The target is a P-II family nitrogen regulator.

Target sequence: MNVLFIVLNQVDTLEDVLTSLTQVGVRGATILDSQGMGSAIYEYDNQMSALFGSLKSQFDREHPYNKTIFTVIENETLLQQAMDAVAKIVDVDQPNQGMMFTIPVGKVVGLRKE

Starting binder sequence: SEEERRRILFYTQEETRNDKGQRVTRVIFVMFDENPYKKLIISYYLSQGFELVRAKKFKDNKGDDMVLLTFDKLIPEN

The predicted pose of the binder on its target:
């Protein structure tokens, strides 16, 4: 049993990713806001406010926030189908597109059985 | 099942730019197209100043009718 993690650095693919996950039979996930280094500079470094103004505008235009999607998948066939579907949308060989990986999990409580 | 048809499969909110380059708050739902809460969700977000910018219908792996709804609300520029 694995948790599938999908990190999207470009949120403009999010609708296509969610559609594709639904199409292969993934019935839910947790979707988190995640933060890149540029967003951390924007939020935490007020001492650099004069210099940061130009950087702030650049980070807003470049979508400085990421989405992290994760879902527990019991079925190995569904896991491979989900990964293949997302891989067609997210070209991980391109810079700043995102990443996808799995983590094995032991016991899970609260998993939907449908 | 009727309970399953009432589920929201995915929900997220993000800050992004629309096709005109304007900053928007974007809310995305994925659900069964026959979800009895679909019309209520649409009415609520329209009442909150969002525009329904996309209602994409598609089939899942079992042939069930699904919908992805996207709502945008402009974020004022300063």

Nothing here is measured by experiment; the structures and the effects on binding are all computed predictions.

The first round tries M66F, and the predicted verdict is improved binding. Met66, on the binder's fourth strand, rests against the target's Thr22. Phenylalanine keeps that contact and also reaches target Arg27, so the gain may come from a broad ring lying against the long arginine side chain. The neighbouring binder residues adjust too: Asp60 shifts from target Thr22 to Gln23, Asn61 loses touch with target Gly25, and Lys62 no longer sits near the like charge of Arg27. The variant becomes the working design, on which further swaps are built.

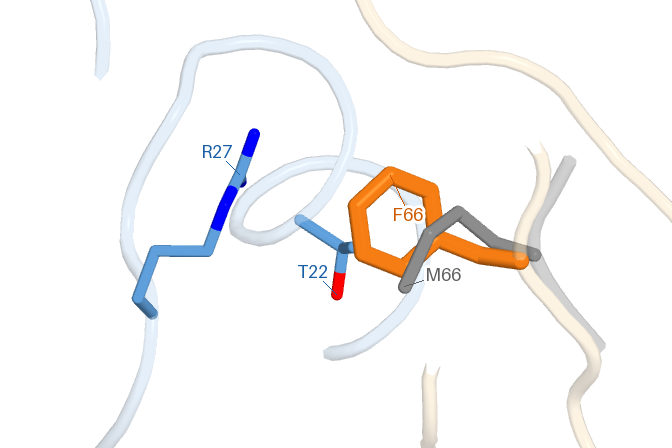
M66F beside target Thr22 and Arg27, with the old side chain in gray, the new one in orange and the target's residues in blue. Dashes in these pictures mark polar contacts in a single prediction; only those that persist from model to model count as bonds in the text.

Engineered into the working design, E4A is predicted to preserve binding. Glu4, in the binder's first helix, lies near the target's Glu114, another negative charge. Alanine replaces that pairing with a simple packing contact. Since removing the charge brings no clear benefit, the repulsion probably costs little, and Glu4 stays.

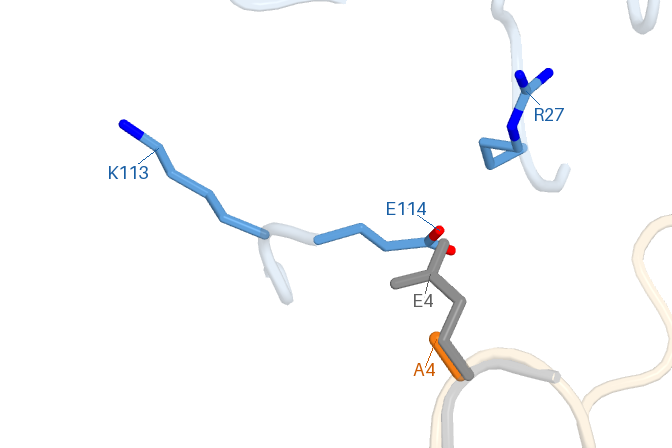
E4A with the target's Arg27, Lys113 and Glu114.

What E4Y produces, in the model, is unaltered binding. Tyrosine also removes the negative charge and leans on target Glu114. A large ring and a small methyl group thus fare alike, which suggests that packing at this spot adds little. The swap is not kept.

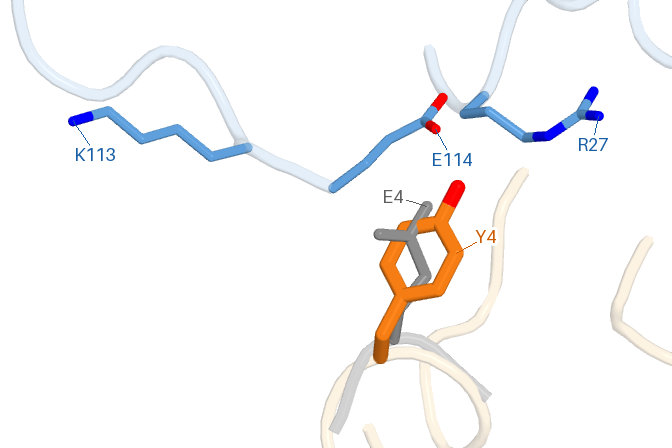
E4Y near target Arg27, Lys113 and Glu114.

The computed verdict on D60Q is reduced binding. In the working design, Asp60 on the third strand touches target Gln23 and forms a salt bridge with target Arg27. Glutamine still touches Gln23, but its neutral amide offers the arginine only a hydrogen bond. Next door, binder Asn61 loses its backbone hydrogen bond to Gln23. Either loss could account for the decline, and Asp60 is retained.

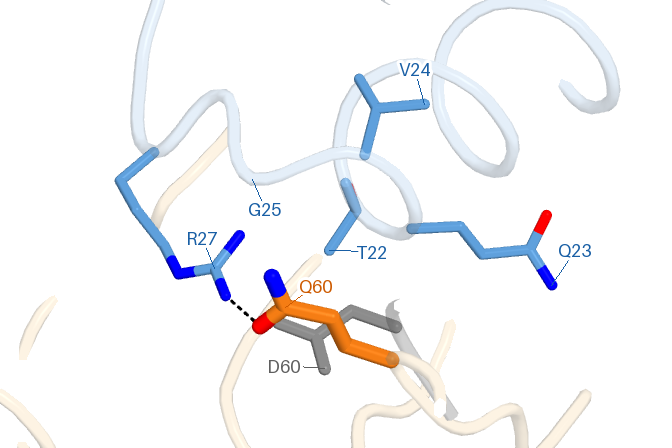
D60Q alongside target Thr22, Gln23, Val24, Gly25 and Arg27.

Introduced into the working design, E4D is expected to leave binding about where it was. Aspartate is shorter than glutamate by a methylene group, and it trades proximity to target Glu114 for a salt bridge with target Arg112. That looks attractive, but an ion pair must compete with water and may yield little net energy. The binder keeps Glu4.

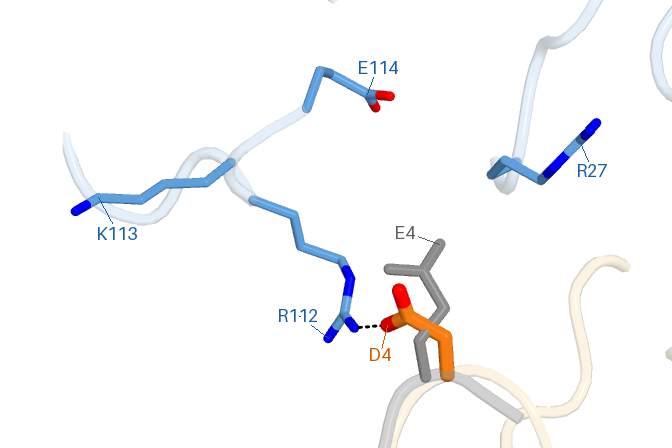
E4D with target Arg27, Arg112, Lys113 and Glu114.

What E14R/R26V/I28V produces is weaker predicted binding. On the binder's first strand, Arg14 keeps the glutamate's contact with target Val11 and adds target Lys67, a residue of like charge. On the second strand, Val26 gives up the arginine's glancing contact with target Glu15, while Val28 still meets Glu15 but no longer reaches target Leu14. Binder Val30 picks up target Leu18. Lost hydrophobic packing and neighbouring positive charges are both plausible causes, but this round cannot separate them. The set is dropped.

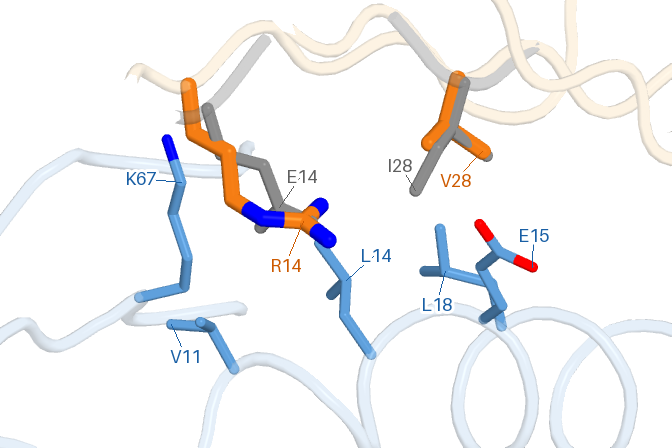
E14R and I28V among target Val11, Leu14, Glu15, Leu18 and Lys67.

For L68H, the predicted verdict is sharply reduced binding. Leu68, on the binder's fourth strand, lies against target Glu15; with histidine there, the binder can no longer be placed on the target with confidence. Glutamate has a hydrocarbon stem as well as a charged tip, and leucine may fit that stem in a way a polar ring cannot. Leu68 remains.

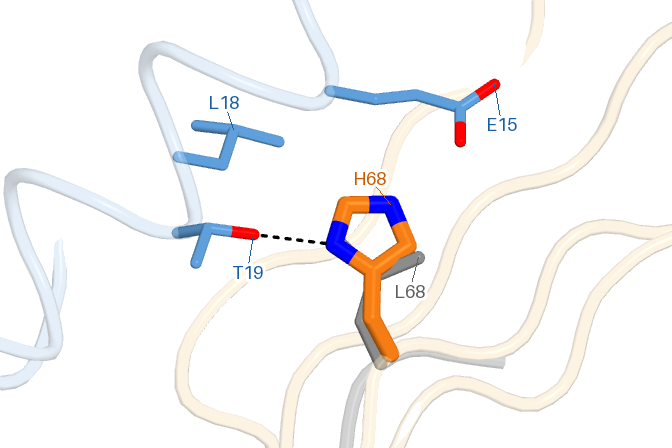
L68H with the target's Glu15, Leu18 and Thr19.

Built into the working design, V30W greatly loosens modelled binding. Val30 sits on the binder's second strand and contacts target Thr22. The tryptophan variant has no reliable bound arrangement, so there are no new contacts to read. A reasonable inference is that the bulky indole does not fit between the binder's sheet and the target's helix. Valine stays.

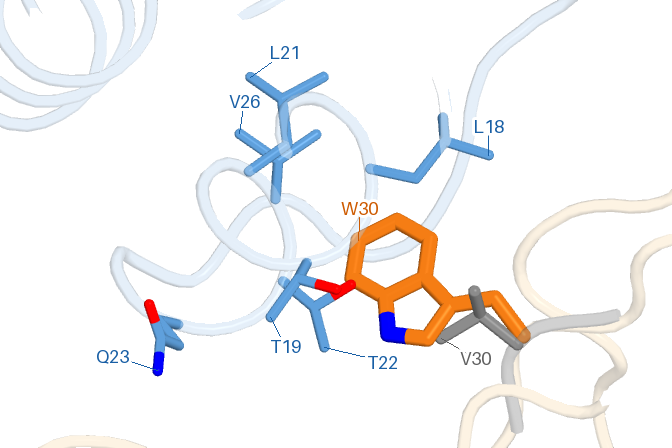
V30W laid onto the earlier design's pose, with target Leu18, Thr19, Leu21, Thr22, Gln23 and Val26.

What F58N/D60L/N61E yields, by prediction, is far weaker binding. Beforehand, Phe58 on the binder's third strand covers target Thr19, Thr22 and Gln23, Asp60 pairs with target Arg27, and Asn61 in the following loop bonds to the backbone of target Gln23. Afterwards, no trustworthy complex emerges. Removing an aromatic surface and a salt bridge together could well undo this region, though no single swap can be blamed. None is carried forward.

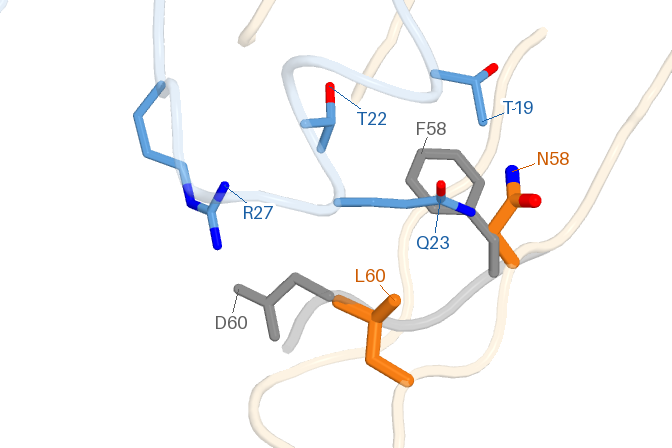
F58N and D60L with target Thr19, Thr22, Gln23 and Arg27.

The verdict on R54I is reduced binding in the model. Arg54, on the binder's third strand, forms a salt bridge with target Glu15. Isoleucine, shorter and uncharged, only grazes that residue, and binder Glu14 also loses its contact with target Val11. Unlike the ion pair formed by binder Asp4, this one appears to matter, and Arg54 is kept.

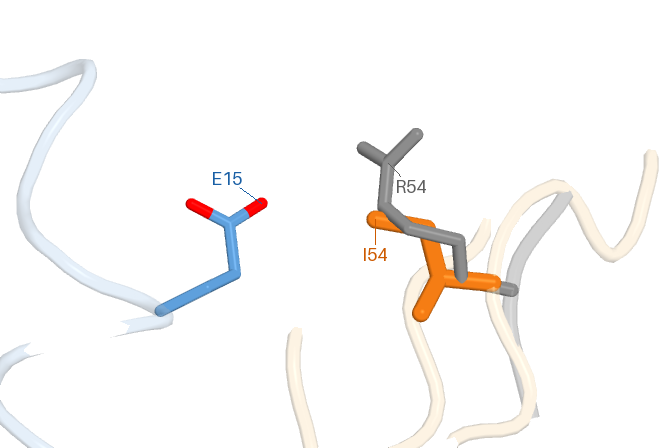
R54I next to target Glu15.

Placed in the working design, L9R is predicted to loosen binding. Leu9, on the binder's first strand, packs against target Arg27. Arginine maintains the packing and adds hydrogen bonds to the backbone of target Val26 and Arg27. However, Arg27 loses both its salt bridge with binder Asp60 and its contact with binder Phe66. The new bonds seem to be worth less than the interactions they displace, and the swap is set aside.

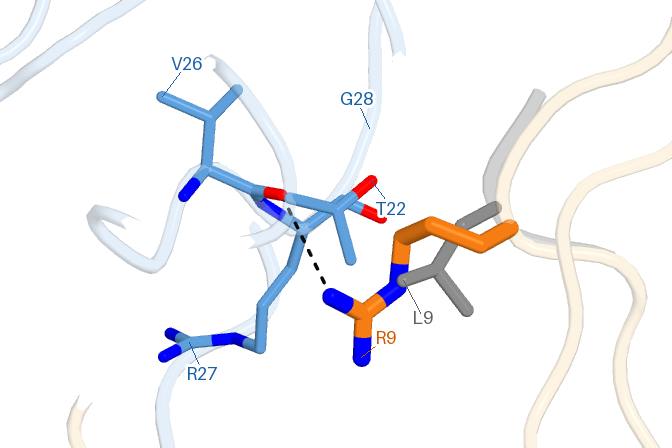
L9R with target Thr22, Val26, Arg27 and Gly28.

What E14Y produces is tighter computed binding. Glu14, on the binder's first strand, touches only target Val11, whereas tyrosine spans target Val11, Leu14 and Lys67. An uncharged ring is well suited to aliphatic side chains, including the stem of a lysine. Arginine at this position, tried alongside other swaps, reaches Lys67 but not Leu14, so the wider nonpolar coverage is a likely source of the gain. E14Y joins M66F in the working design.

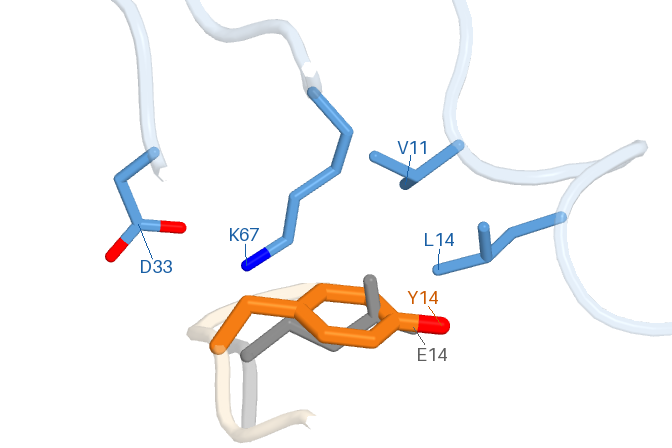
E14Y among target Val11, Leu14, Asp33 and Lys67.

On L9F, the predicted verdict is essentially unchanged binding. Like leucine, phenylalanine rests against target Arg27. Its backbone now also forms a hydrogen bond with the backbone of target Gly28, and binder Phe10 gains contact with target Val26. These additions bring no clear advantage, so the working design leaves this round with Leu9.

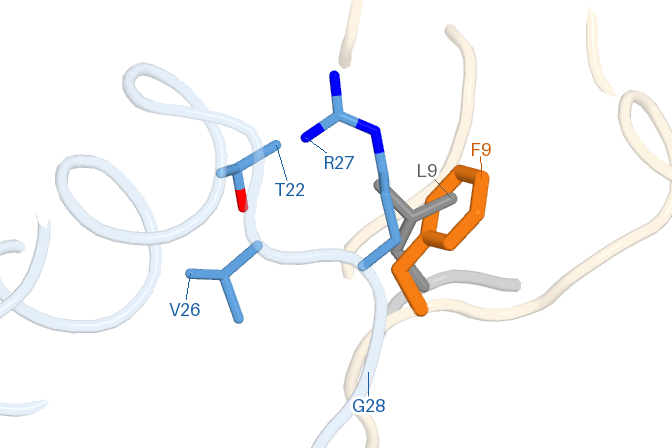
L9F beside target Thr22, Val26, Arg27 and Gly28.

Engineered in together, L46K/V53I/T70V preserves predicted binding. Binder positions 46, in the second helix, and 53, on the third strand, have no lasting contact with the target before or after. On the fourth strand, Thr70 both touches and hydrogen-bonds to target Glu15. Valine has a similar shape but no hydroxyl, and keeps only the packing. That hydrogen bond seems dispensable, unless the other swaps compensate. The working design stands.

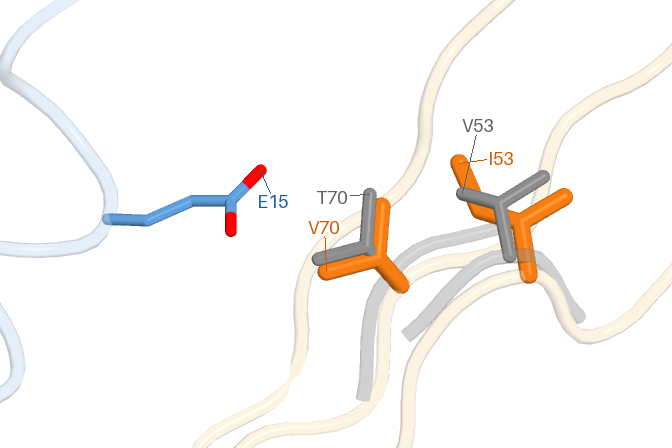
T70V and V53I with target Glu15.

What Q13K/K39D/T70V gives, in the computed complex, is much the same binding. Position 13 on the binder's first strand bonds to target Lys67 through its own backbone, which lysine can do as well as glutamine. Position 39, in the second helix, makes no steady contact with either charge. Val70 again keeps the packing on target Glu15 without the hydrogen bond, while binder Arg26 gains a salt bridge to that glutamate. The set is not adopted.

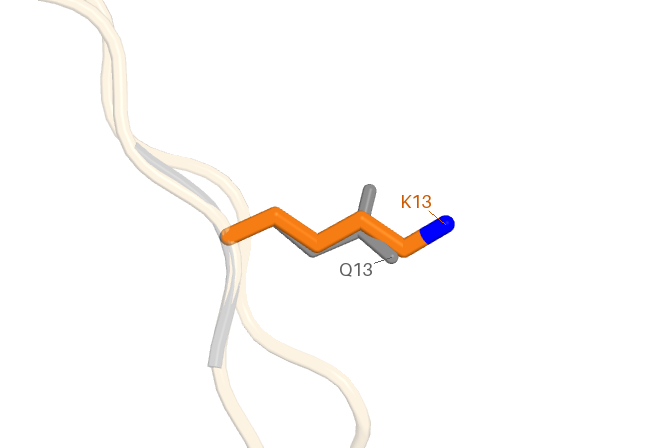
Q13K, with no target residue near enough to be drawn.

The modelled verdict on L9F/Y37R/K39D is improved binding. Phe9 takes over the leucine's contact with target Arg27, and binder Phe10 again reaches target Val26. Positions 37 and 39, in the binder's second helix, do not engage the target consistently in either form. The contacts do not explain the gain: L9F is neutral by itself, K39D has appeared in a neutral set, and Y37R has not been isolated. All three enter the working design as a group.

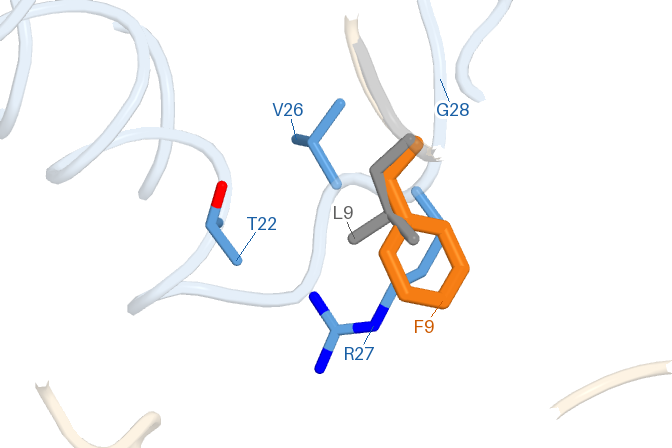
L9F shown with the target's Thr22, Val26, Arg27 and Gly28.

Added to this working design, N61I is expected to preserve binding. The binder's loop residue Asn61 bonds to the backbone of target Gln23 through both its main chain and its side chain. Isoleucine keeps the main-chain bond and exchanges the other for packing against target Val24. The trade appears roughly even, and Asn61 stays.

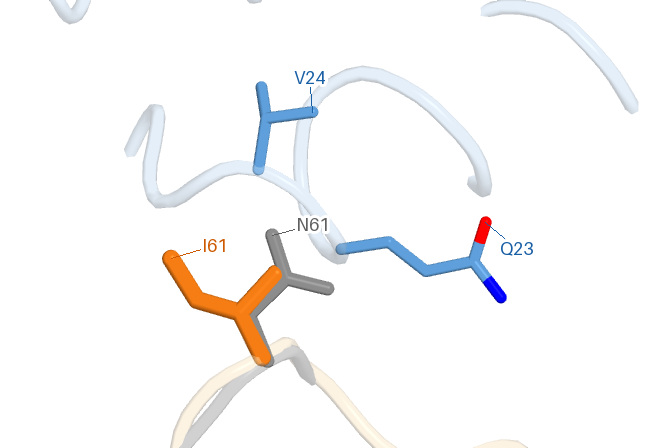
N61I beside target Gln23 and Val24.

What I28V/F58L/N61Y produces, according to the prediction, is weaker binding. Binder Val28 once more keeps target Glu15 but loses target Leu14. Binder Leu58 holds target Thr19 and Thr22 but falls short of Gln23. In the loop, Tyr61 retains the backbone bond to Gln23, gives up the side-chain bond and lies against target Val24 and Gly25. Trimming the hydrophobic side chains on the sheet may cost more than the loop gains, although the effects are not separable. The swaps are discarded even though binder Arg26 gains a salt bridge with target Glu15.

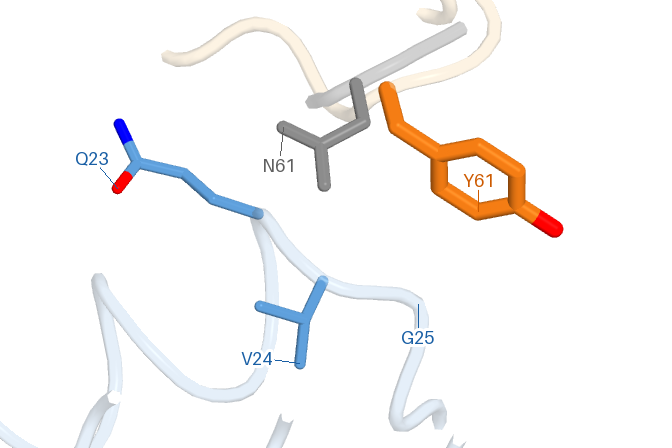
N61Y with target Gln23, Val24 and Gly25.

The predicted verdict on K59V is unchanged binding. Lys59, on the binder's third strand, only brushes target Gln23, and valine does the same. Side chains alternate faces along a strand, so with binder Phe58 and Asp60 facing the target, this one probably points away. Lys59 is retained.

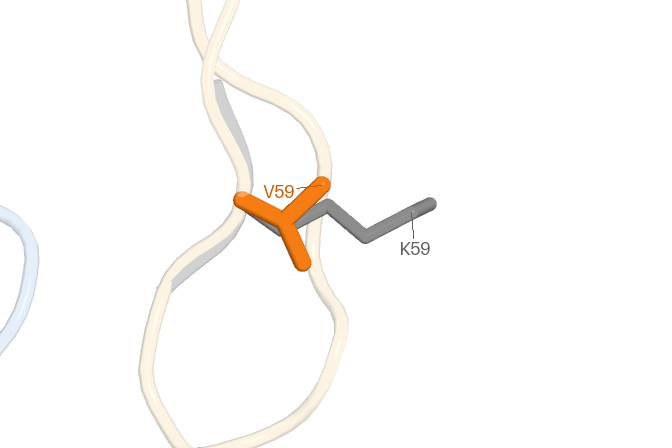
K59V, with no target residue close enough to appear.

The best design overall carries L9F/E14Y/Y37R/K39D/M66F. It is predicted to bind far better than the starting design, and its interface is modelled with confidence.

Final binder sequence: SEEERRRIFFYTQYETRNDKGQRVTRVIFVMFDENPRKDLIISYYLSQGFELVRAKKFKDNKGDDFVLLTFDKLIPEN

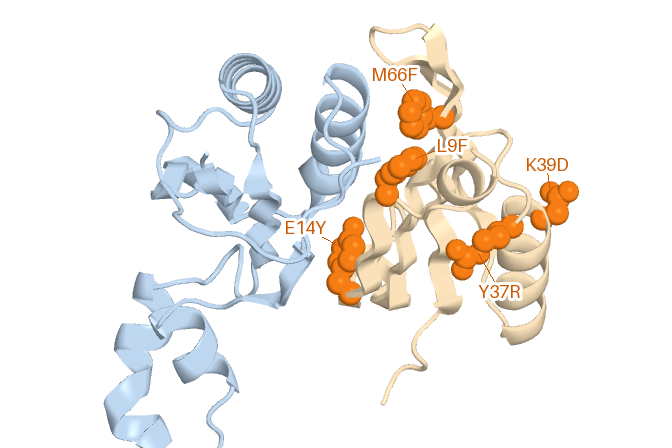
The whole final complex, with the target in pale blue, the binder in pale orange and the side chains that differ from the start as orange spheres.

For this target, the predictions favor a sheet that presents aromatic and aliphatic side chains of well-matched size. On the binder's first strand, Phe10 covers target Leu18, Val26, Gly28, Ala29 and Ile31, and Thr12 touches Ile31 and bonds to target Lys67, though neither position is varied here. Aromatic rings are favored at binder position 14, against target Val11, Leu14 and Lys67, and at 66, against target Thr22 and Arg27. Along the target's helix, the favored binder side chains are a small Val30, a nonpolar Leu68 and, on the evidence of combined swaps only, full-sized Ile28 and Phe58. Charge appears most useful where binder Arg54 meets target Glu15 and binder Asp60 meets target Arg27.

Binder position 9 accepts leucine or phenylalanine, positions 4, 59 and 61 tolerate the single swaps tried, and Arg37 and Asp39 are supported only as a group with Phe9. The predictions argue against great bulk at 30, a polar ring at 68, arginine at 9, and removing the charge at 54 or 60. They favor new contacts made without disturbing the packing and salt bridges already in place.